Scientist: The target is a MoaD/ThiS family protein from Alphaproteobacteria, and the binder is a nanobody.

Target sequence: MNLRVSFMGITSSLTGTRELALQIPDTTTLRGLLDDLEQRYGPEFGQRVYRNAKPPRLLQMCTRIFINGNMVDDSALDEILPPPEDGGEYPDVLVFILPAATGG

Starting nanobody: QVQLVESGGGSVQAGGSLRLSCAASGYTDSIIFMAWFRQAPGKGDERVAVILTLNGNANYADSVKGRFTISQDNAKNTVYLQMNSLKPEDTALYYCASITDLSGDGGYDNWGQGTQVTVSS

This is the structural model for those sequences.
């Protein structure tokens, strides 16, 4: 399946891009995607997105992931990513970290 | 804060078209998503369209695919809903909502008051 991954703020800085287009297996889970992104962009990406180094890895409290405009939580990590709607456009996954600004 | 004001609602015959606008003001740089919802009498809320403001990627409810188009004009902080081939079942209060980077739970944190769309047969 085709997938668009979007990055904002810190994740844009860690990856050096706002957007990544991927061709992935139809059986890819959200965890599989995030682990692949960690492999591509290095351990700092994984450390900012996940709060654990060992399985089961859970999302940082400040991590926000939106799939097709719907926020998801830890329960979605092992769910298969939704297929392209209408057989044309691919799903979009935003990986965002809340700003850690002046203590907020 | 973000304030959202809808316009463009009205009455139209089945098969007609309308274009709704949602103007955002305030801390508009914080907006991540803009969405259109509708509430028909006796039914729950339905998100009909959503747009990621960063790149314009849009998603639609199955009930409106191919008939409705969400778009944005970031210079005007405005999103639009172009509604074509309208049906009586599209009759609803249409309202926009936003998700900002200040939303603690990642949910919609700003809502408009809505604009009525009435489609007669």
């Amino acid at each position: 399946m085709n997938l668009r991954v979007s990055f904002m703020g810190i994740t844009s800085s860690l990856t050096g891009t706002r957007e990544l287009a991927l061709q992935i297996p139809d059986t890819t889970t959200l965890r599989g995607l995030l682990d692949d992104l960690e492999q591509r962009y290095g351990p700092e990406f994984g450390q900012r997105v996940y709060r654990n180094a060992k399985p089961p890895r859970l999302l940082q409290m400040c991590t926000r992931i939106f799939i097709n405009g719907n926020m998801v939580d830890d329960s979605a990590l092992d769910e298969i990513l939704p297929p392209p709607e209408d057989g044309g456009e691919y799903p979009d996954v935003l990986v965002f970290i809340l700003p850690a600004a002046t203590g907020g | 804060q973000v304030q959202l004001v809808e316009s463009g609602g009205g009455s139209v015959q089945a098969g007609g078209s309308l274009r709704l606008s949602c103007a955002a003001s305030g801390y508009t740089d914080s907006i991540i998503f803009m969405a259109w919802f509708r509430q028909a009498p006796g039914k729950g809320d339905e998100r009909v369209a959503v747009i990621l403001t960063l790149n314009g990627n849009a998603n639609y409810a199955d009930s409106v695919k191919g008939r409705f188009t969400i778009s944005q004009d970031n210079a005007k902080n405005t999103v639009y809903l172009q509604m074509n081939s309208l049906k009586p079942e599209d009759t609803a209060l249409y309202y926009c909502a936003s998700i900002t980077d200040l939303s603690g739970d990642g949910g919609y944190d700003n809502w408009g008051q809505g604009t009525q769309v009435t489609v007669s047969s």

Where does it sit?

Colleague: On target strands bearing Phe66, Leu94 and Phe96, edged by polar residues such as Ser6, Arg64 and Asp92, and on the neighboring loops. Numbering is sequential along each chain, not an antibody scheme. Every structure and shift in binding here is computed, not measured.

Scientist: Each round alters the nanobody and is compared with the best design so far. First, which way do D101P and Y108S shift affinity?

Colleague: Downward, by prediction. In CDR3, Asp101 rests against target Phe96, while Tyr108 grazes target Gly69. The variant has no reliable docked position. Proline restricts the backbone and serine removes a large ring, so either might unsettle the loop.

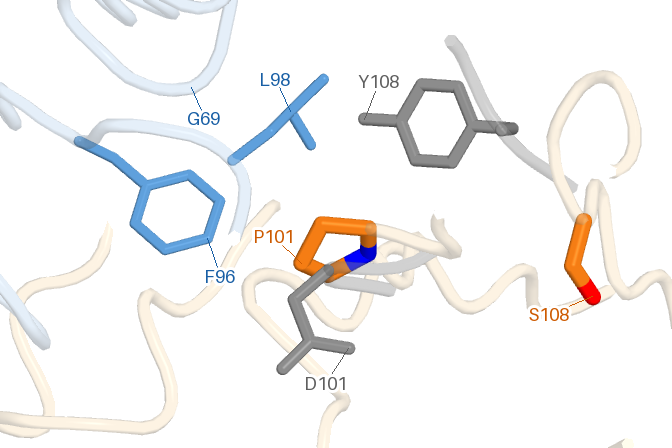
D101P and Y108S, overlaid on the earlier pose near target Gly69 and Phe96, with old side chains gray, new ones orange and target residues blue. These views use one predicted model apiece and draw its polar contacts as dashes; the text counts only contacts that most of the models share.

Scientist: Are N59D and G106S enhancing, neutral or detrimental?

Colleague: Detrimental in the prediction, with no convincing complex. Asn59 in CDR2 hydrogen-bonds to target Asn68, and Gly106 in CDR3 skims target Arg64, Phe66 and Met71. Aspartate loses the amide's hydrogen-bond donor and brings negative charge toward an acidic region, a plausible cost.

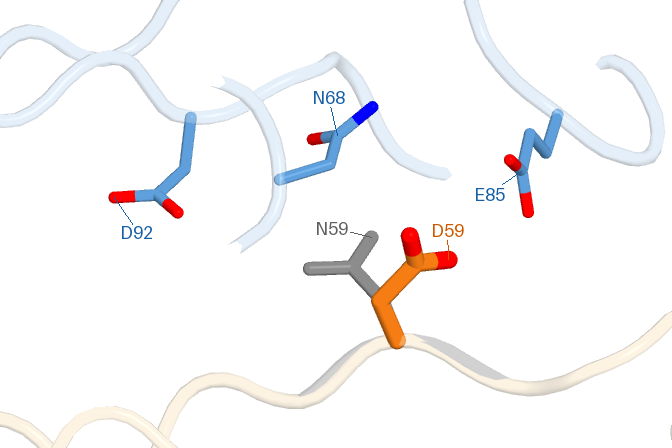
N59D, overlaid on the earlier pose, with target Asn68, Glu85 and Asp92.

Scientist: Is a variant with L52P and Y108H worth synthesizing for tighter binding?

Colleague: No, it is predicted to bind worse, and its placement is uncertain. Leu52 in CDR2 lightly touches target Ser6, Asp92 and Leu94. Proline might distort that loop, though Tyr108 is replaced too.

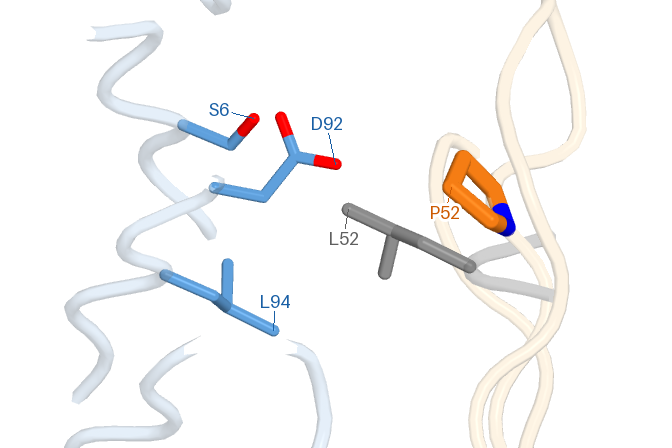
L52P beside target Ser6, Asp92 and Leu94.

Scientist: Do I32Y and N55S gain or lose affinity?

Colleague: They are expected to lose it. Ile32 in CDR1 nestles against target Met8 and Phe96, and Asn55 in CDR2 hydrogen-bonds to target Ser6. No dependable pose emerges. Tyrosine may be too bulky, or serine too short to reach its partner.

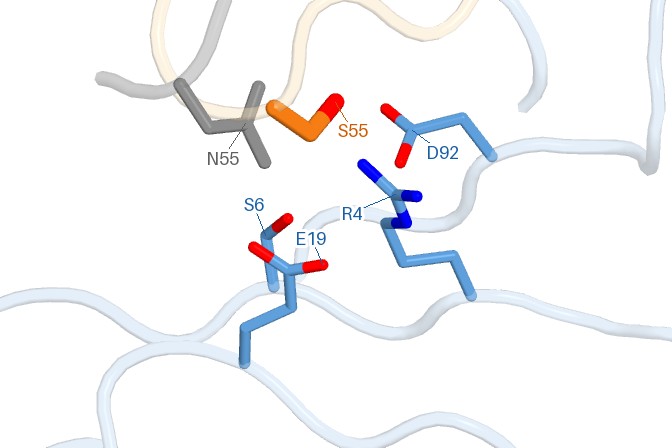
N55S with target Arg4, Ser6, Glu19 and Asp92.

Scientist: How is binding affected by L54Y and G106N?

Colleague: Negatively, the prediction says. Leu54 in CDR2 lies against target Arg18. With a rigid ring there and a side chain on position 106, the nanobody has no clear placement, and I cannot separate the two effects.

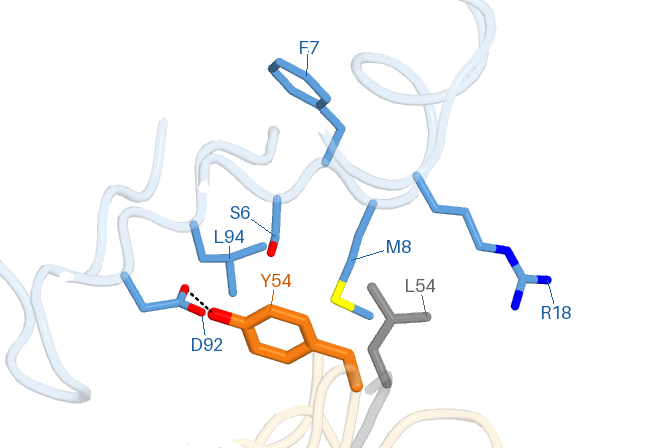
L54Y near target Ser6, Met8 and Arg18.

Scientist: Suppose L54M and D101T go in. What happens to binding?

Colleague: Predicted binding increases, making this the best design so far. Met54 keeps target Arg18 and also reaches target Ser6. Thr101 lies on target Phe96 as aspartate did, but without a charge against the ring. Flexible packing, charge removal or both may help, even though nanobody Arg47 and Asn59 lose hydrogen bonds to target Asn68.

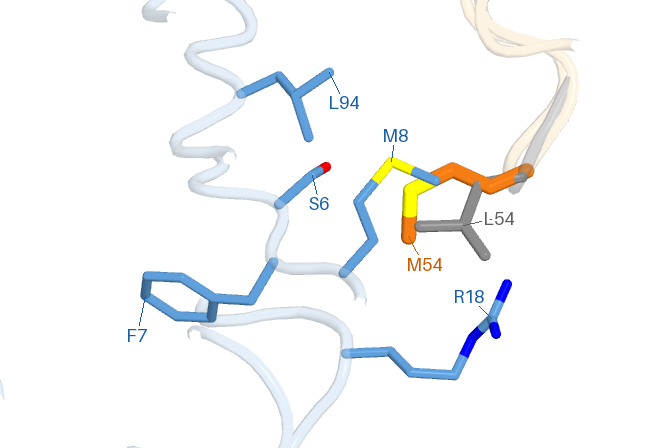
L54M near target Ser6, Met8 and Arg18.

Scientist: In which direction do D105G and G106A move affinity?

Colleague: Down, as modelled. In CDR3, Asp105 brushes target Arg64 and Met71, and glycine retains only the former. Ala106 now presses on target Met71, and framework Arg47 regains its bond to the target's Asn68 backbone. The contacts don't explain the loss; moving a glycine may alter the loop's preferred shape.

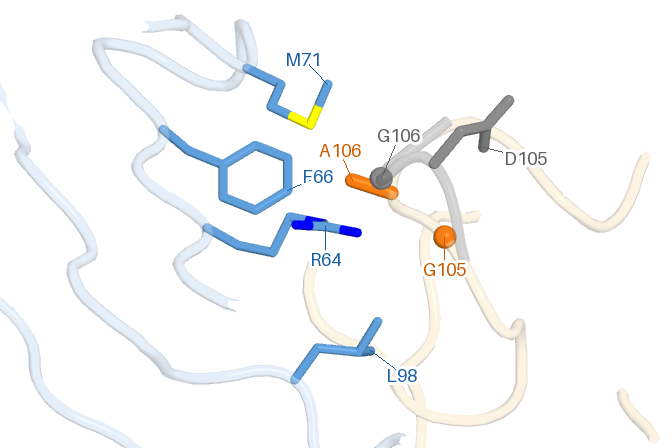
G106A and D105G with target Arg64, Phe66 and Met71.

Scientist: How would you classify L52H with G104I?

Colleague: Strongly detrimental by prediction, with no trustworthy pose. Gly104 in CDR3 hydrogen-bonds through its backbone to target Arg64, and branched isoleucine may disfavor that geometry. Histidine also puts a polar ring where Leu52 approaches target Leu94.

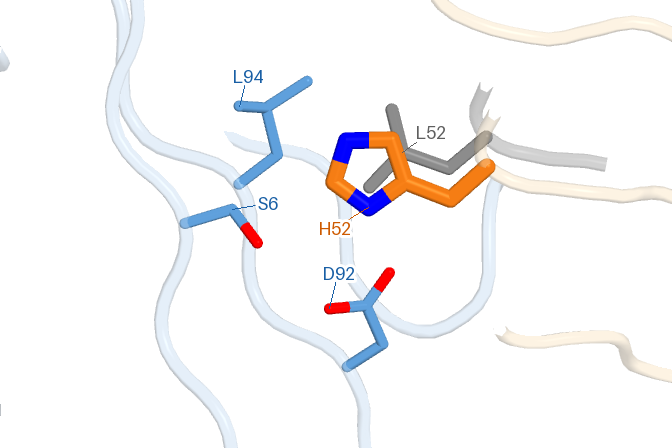
L52H beside target Ser6, Asp92 and Leu94.

Scientist: Would N55T with G106L be worth making?

Colleague: No, weaker binding is expected. Leu106 settles against target Arg64, Phe66, Met71, Phe96 and Leu98, and nanobody Arg47 and Asn57 gain hydrogen bonds. But Thr55 gives up the bonds Asn55 now makes to target Ser6 and Asp92, and Met54 slips off target Ser6. Those losses, or strain in CDR3, may outweigh the added packing.

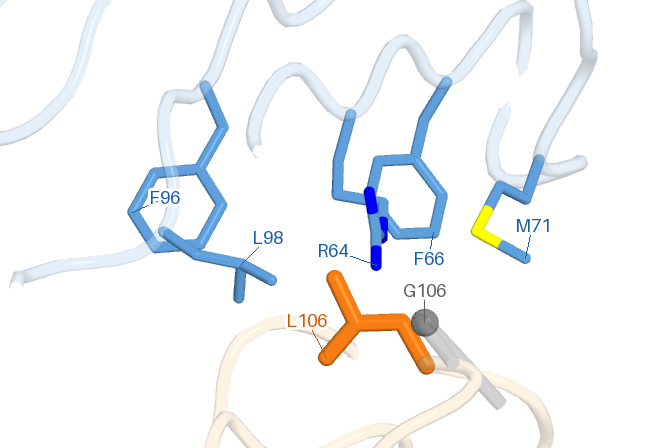
G106L among target Arg64, Phe66, Met71, Phe96 and Leu98.

Scientist: Is a variant with F33I and N59D likely to gain or lose affinity?

Colleague: It is predicted to lose a great deal, and lacks a credible pose. Phe33 in CDR1 covers target Phe66, Gly69 and Leu94, a surface the smaller isoleucine probably cannot span. Aspartate again replaces Asn59 beside target Asn68, so it may share the blame.

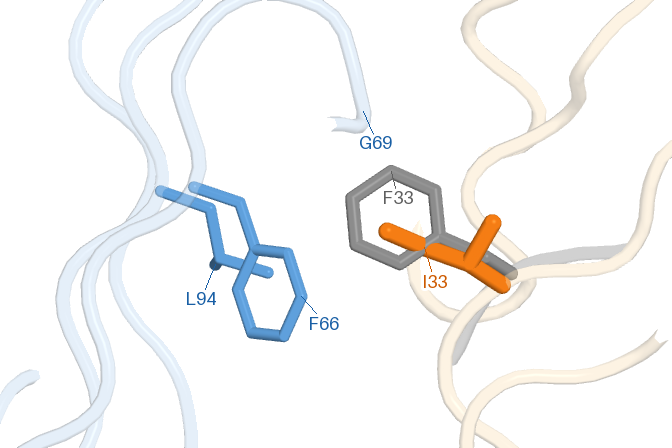
F33I with target Phe66, Gly69 and Leu94.

Scientist: What do N57R and N59H do to binding?

Colleague: They improve it in the prediction, and both carry forward. Asn57 in CDR2 hydrogen-bonds to target Asp92. Arginine forms a salt bridge there and reaches the backbone of target Tyr90, despite the like charge of target Arg4 nearby. His59 stays against target Asn68, while framework Lys65 loses its salt bridge to target Glu85. A long cation seems suited to this acidic edge, though histidine may contribute.

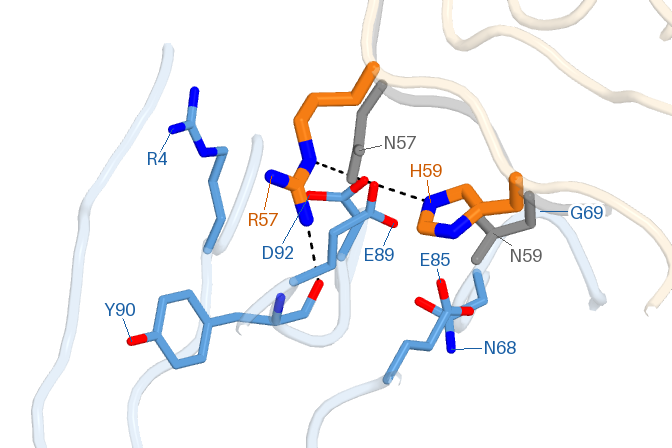
N57R and N59H with target Arg4, Asn68, Tyr90 and Asp92.

Scientist: Say R57K and G106H come next. What happens?

Colleague: Computed binding decreases. Lys57 keeps the bond to target Tyr90 but loses the salt bridge to target Asp92, while His106 only grazes target Met71. Arginine's broad, forked tip may serve both partners better, although position 106 also loses its glycine.

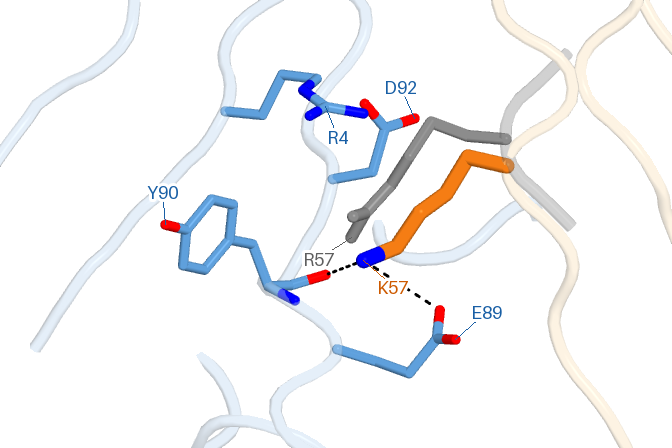
R57K with target Arg4, Glu89, Tyr90 and Asp92.

Scientist: Which way does affinity go with N55K and T101I?

Colleague: Sharply downward in the prediction, with no settled pose. Long, charged lysine may not reproduce Asn55's hydrogen bond to target Ser6. Isoleucine trades Thr101's hydroxyl for more bulk beside target Phe96, where room may be limited.

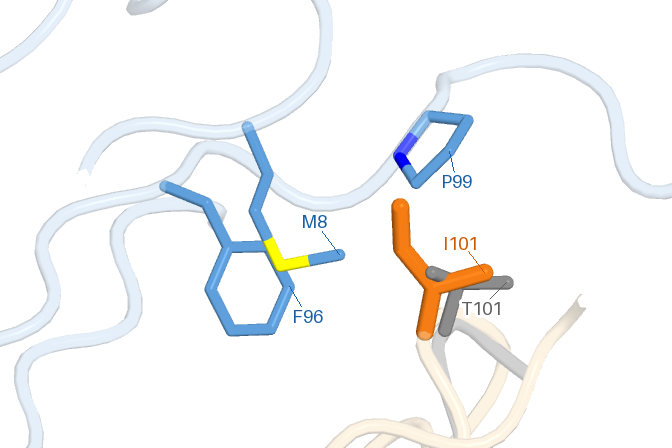
T101I with target Met8, Phe96 and Pro99.

Scientist: Enhancing, neutral or detrimental: M54Y with R57Y?

Colleague: Very detrimental, as computed. Tyr54 adds contact with target Met8 and a hydrogen bond to the target's Arg18 backbone. Tyr57 lies against target Arg4 and Asp92 and bonds to target Glu19. However, arginine's salt bridge and its link to target Tyr90 disappear, and the new contacts apparently cannot compensate.

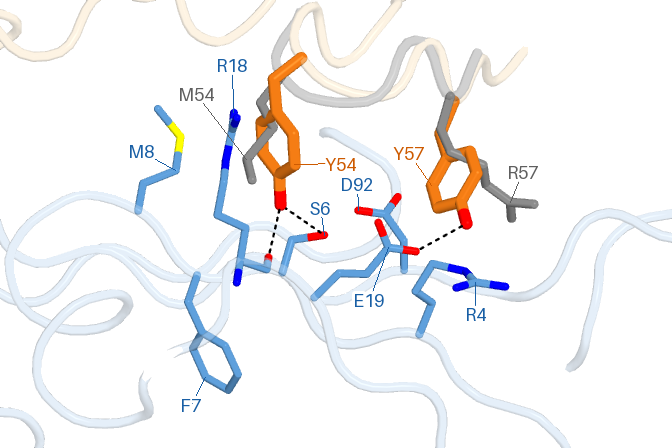
M54Y and R57Y with target Arg4, Arg18, Glu19 and Asp92.

Scientist: Is H59N with T101L worth synthesizing?

Colleague: No, it is predicted to bind less well. Asn59 still meets target Asn68, and Leu101 still meets target Phe96, so the contacts offer no explanation. A greasier residue at 101 is no guarantee of improvement.

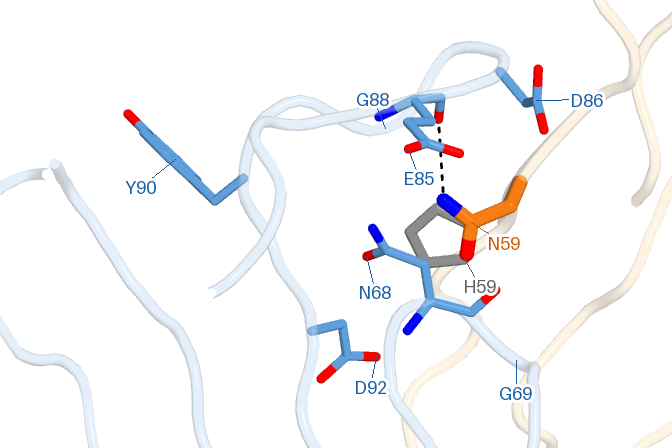
H59N near target Asn68, Glu85 and Asp92.

Scientist: Would I32V and V50R gain or lose affinity?

Colleague: A large loss is expected. The shorter Val32 keeps target Met8 but leaves target Phe96. In CDR2, Val50 hardly reaches target Asn68, whereas arginine bonds to its backbone and forms a salt bridge with target Glu85. Meanwhile, nanobody Arg47 and Arg57 lose their backbone bonds to target Gly69 and Tyr90. The new arginine may disrupt more than it adds.

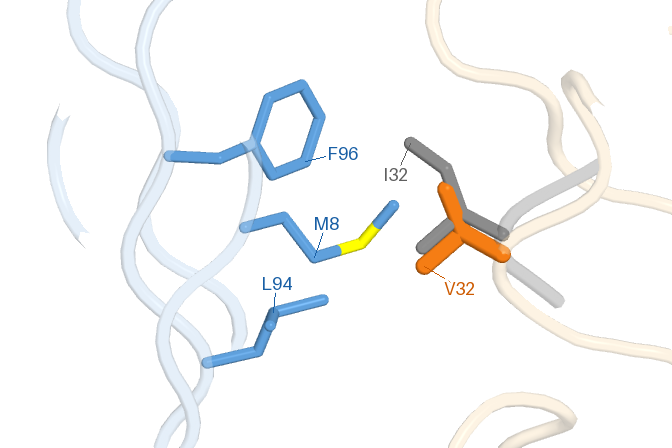
I32V with target Met8, Leu94 and Phe96.

Scientist: How does binding respond to L52D and I99R?

Colleague: Very poorly in the prediction, which finds no reliable arrangement. Ile99 in CDR3 sits on target Phe66, and Leu52 is near target Leu94. Both changes put charge beside nonpolar surface, where shedding water is probably costly.

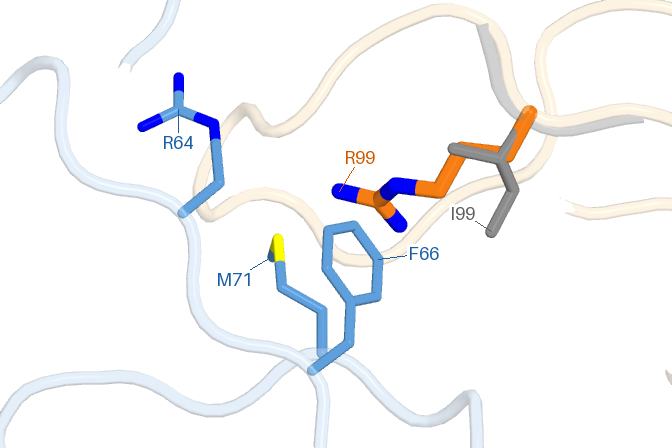
I99R, overlaid on the earlier pose, with target Arg64, Phe66 and Met71.

Scientist: And if T53I and S103M are introduced?

Colleague: Predicted binding increases greatly, giving a new best design so far. Ser103 in CDR3 only skims target Arg64 and Leu98, whereas methionine lies across target Arg64, Phe66 and Phe96. A flexible, nonpolar chain suits those rings and is the likelier cause. Position 53 in CDR2 makes no consistent target contact either way, though isoleucine could help indirectly.

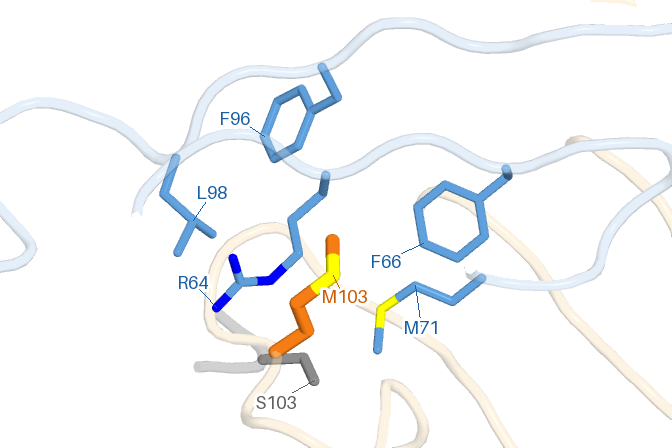
S103M among target Arg64, Phe66 and Phe96.

Scientist: In which direction do I32A and G107E shift affinity?

Colleague: Steeply downward, as modelled. Ala32 keeps target Met8 but loses target Phe96, as valine did. In CDR3, Glu107 leans on target Met71, which glycine just brushed. Despite small gains at nanobody Asn55 and Thr101, Met103 comes off target Arg64 and Phe66, and Arg57 loses its salt bridge to target Asp92. Either change may disturb the wider fit.

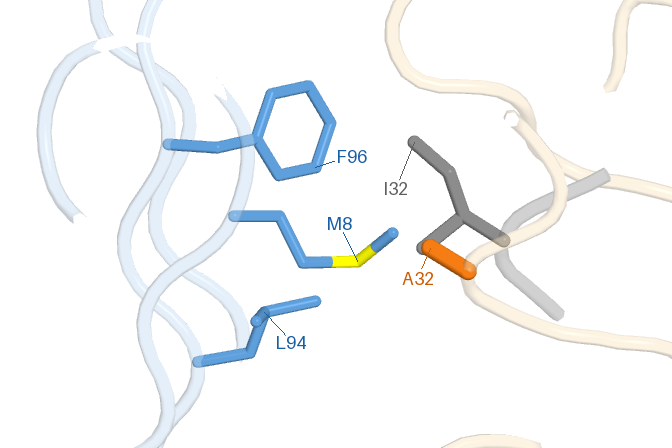
I32A with target Met8, Leu94 and Phe96.

Scientist: Which design is best overall?

Colleague: The one carrying T53I, L54M, N57R, N59H, D101T and S103M. It is predicted to bind far better than the start, with a confidently modelled interface.

Final nanobody: QVQLVESGGGSVQAGGSLRLSCAASGYTDSIIFMAWFRQAPGKGDERVAVILIMNGRAHYADSVKGRFTISQDNAKNTVYLQMNSLKPEDTALYYCASITTLMGDGGYDNWGQGTQVTVSS

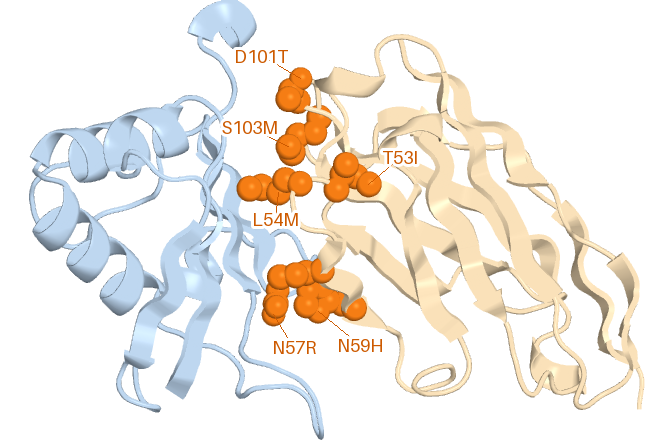
The final complex, with the target pale blue, the nanobody pale orange and side chains differing from the start as orange spheres.

Scientist: So what does this target want from a binder?

Colleague: The predictions favor nonpolar cover for target Met8, Phe66, Leu94 and Phe96, supplied by the nanobody's full-length Ile32, aromatic Phe33, Ile99 and flexible Met103, with small, uncharged Thr101 alongside. Around the rim, they favor Met54 against target Arg18, Asn55 bonding to target Ser6 and Glu19, and Arg57 pairing with target Glu89 and Asp92. Nanobody His59 meets target Asn68, and framework Arg47 bonds to target Gly69 and Asn70.

Changes come in pairs, so individual verdicts are tentative. Still, the predictions argue against shrinking nanobody Ile32 or Phe33, replacing Leu52, putting aspartate at 59 or charge at 99, and adding side chains to the CDR3 glycines at 104, 106 and 107. Avoid trading established hydrogen bonds and salt bridges for extra contact alone.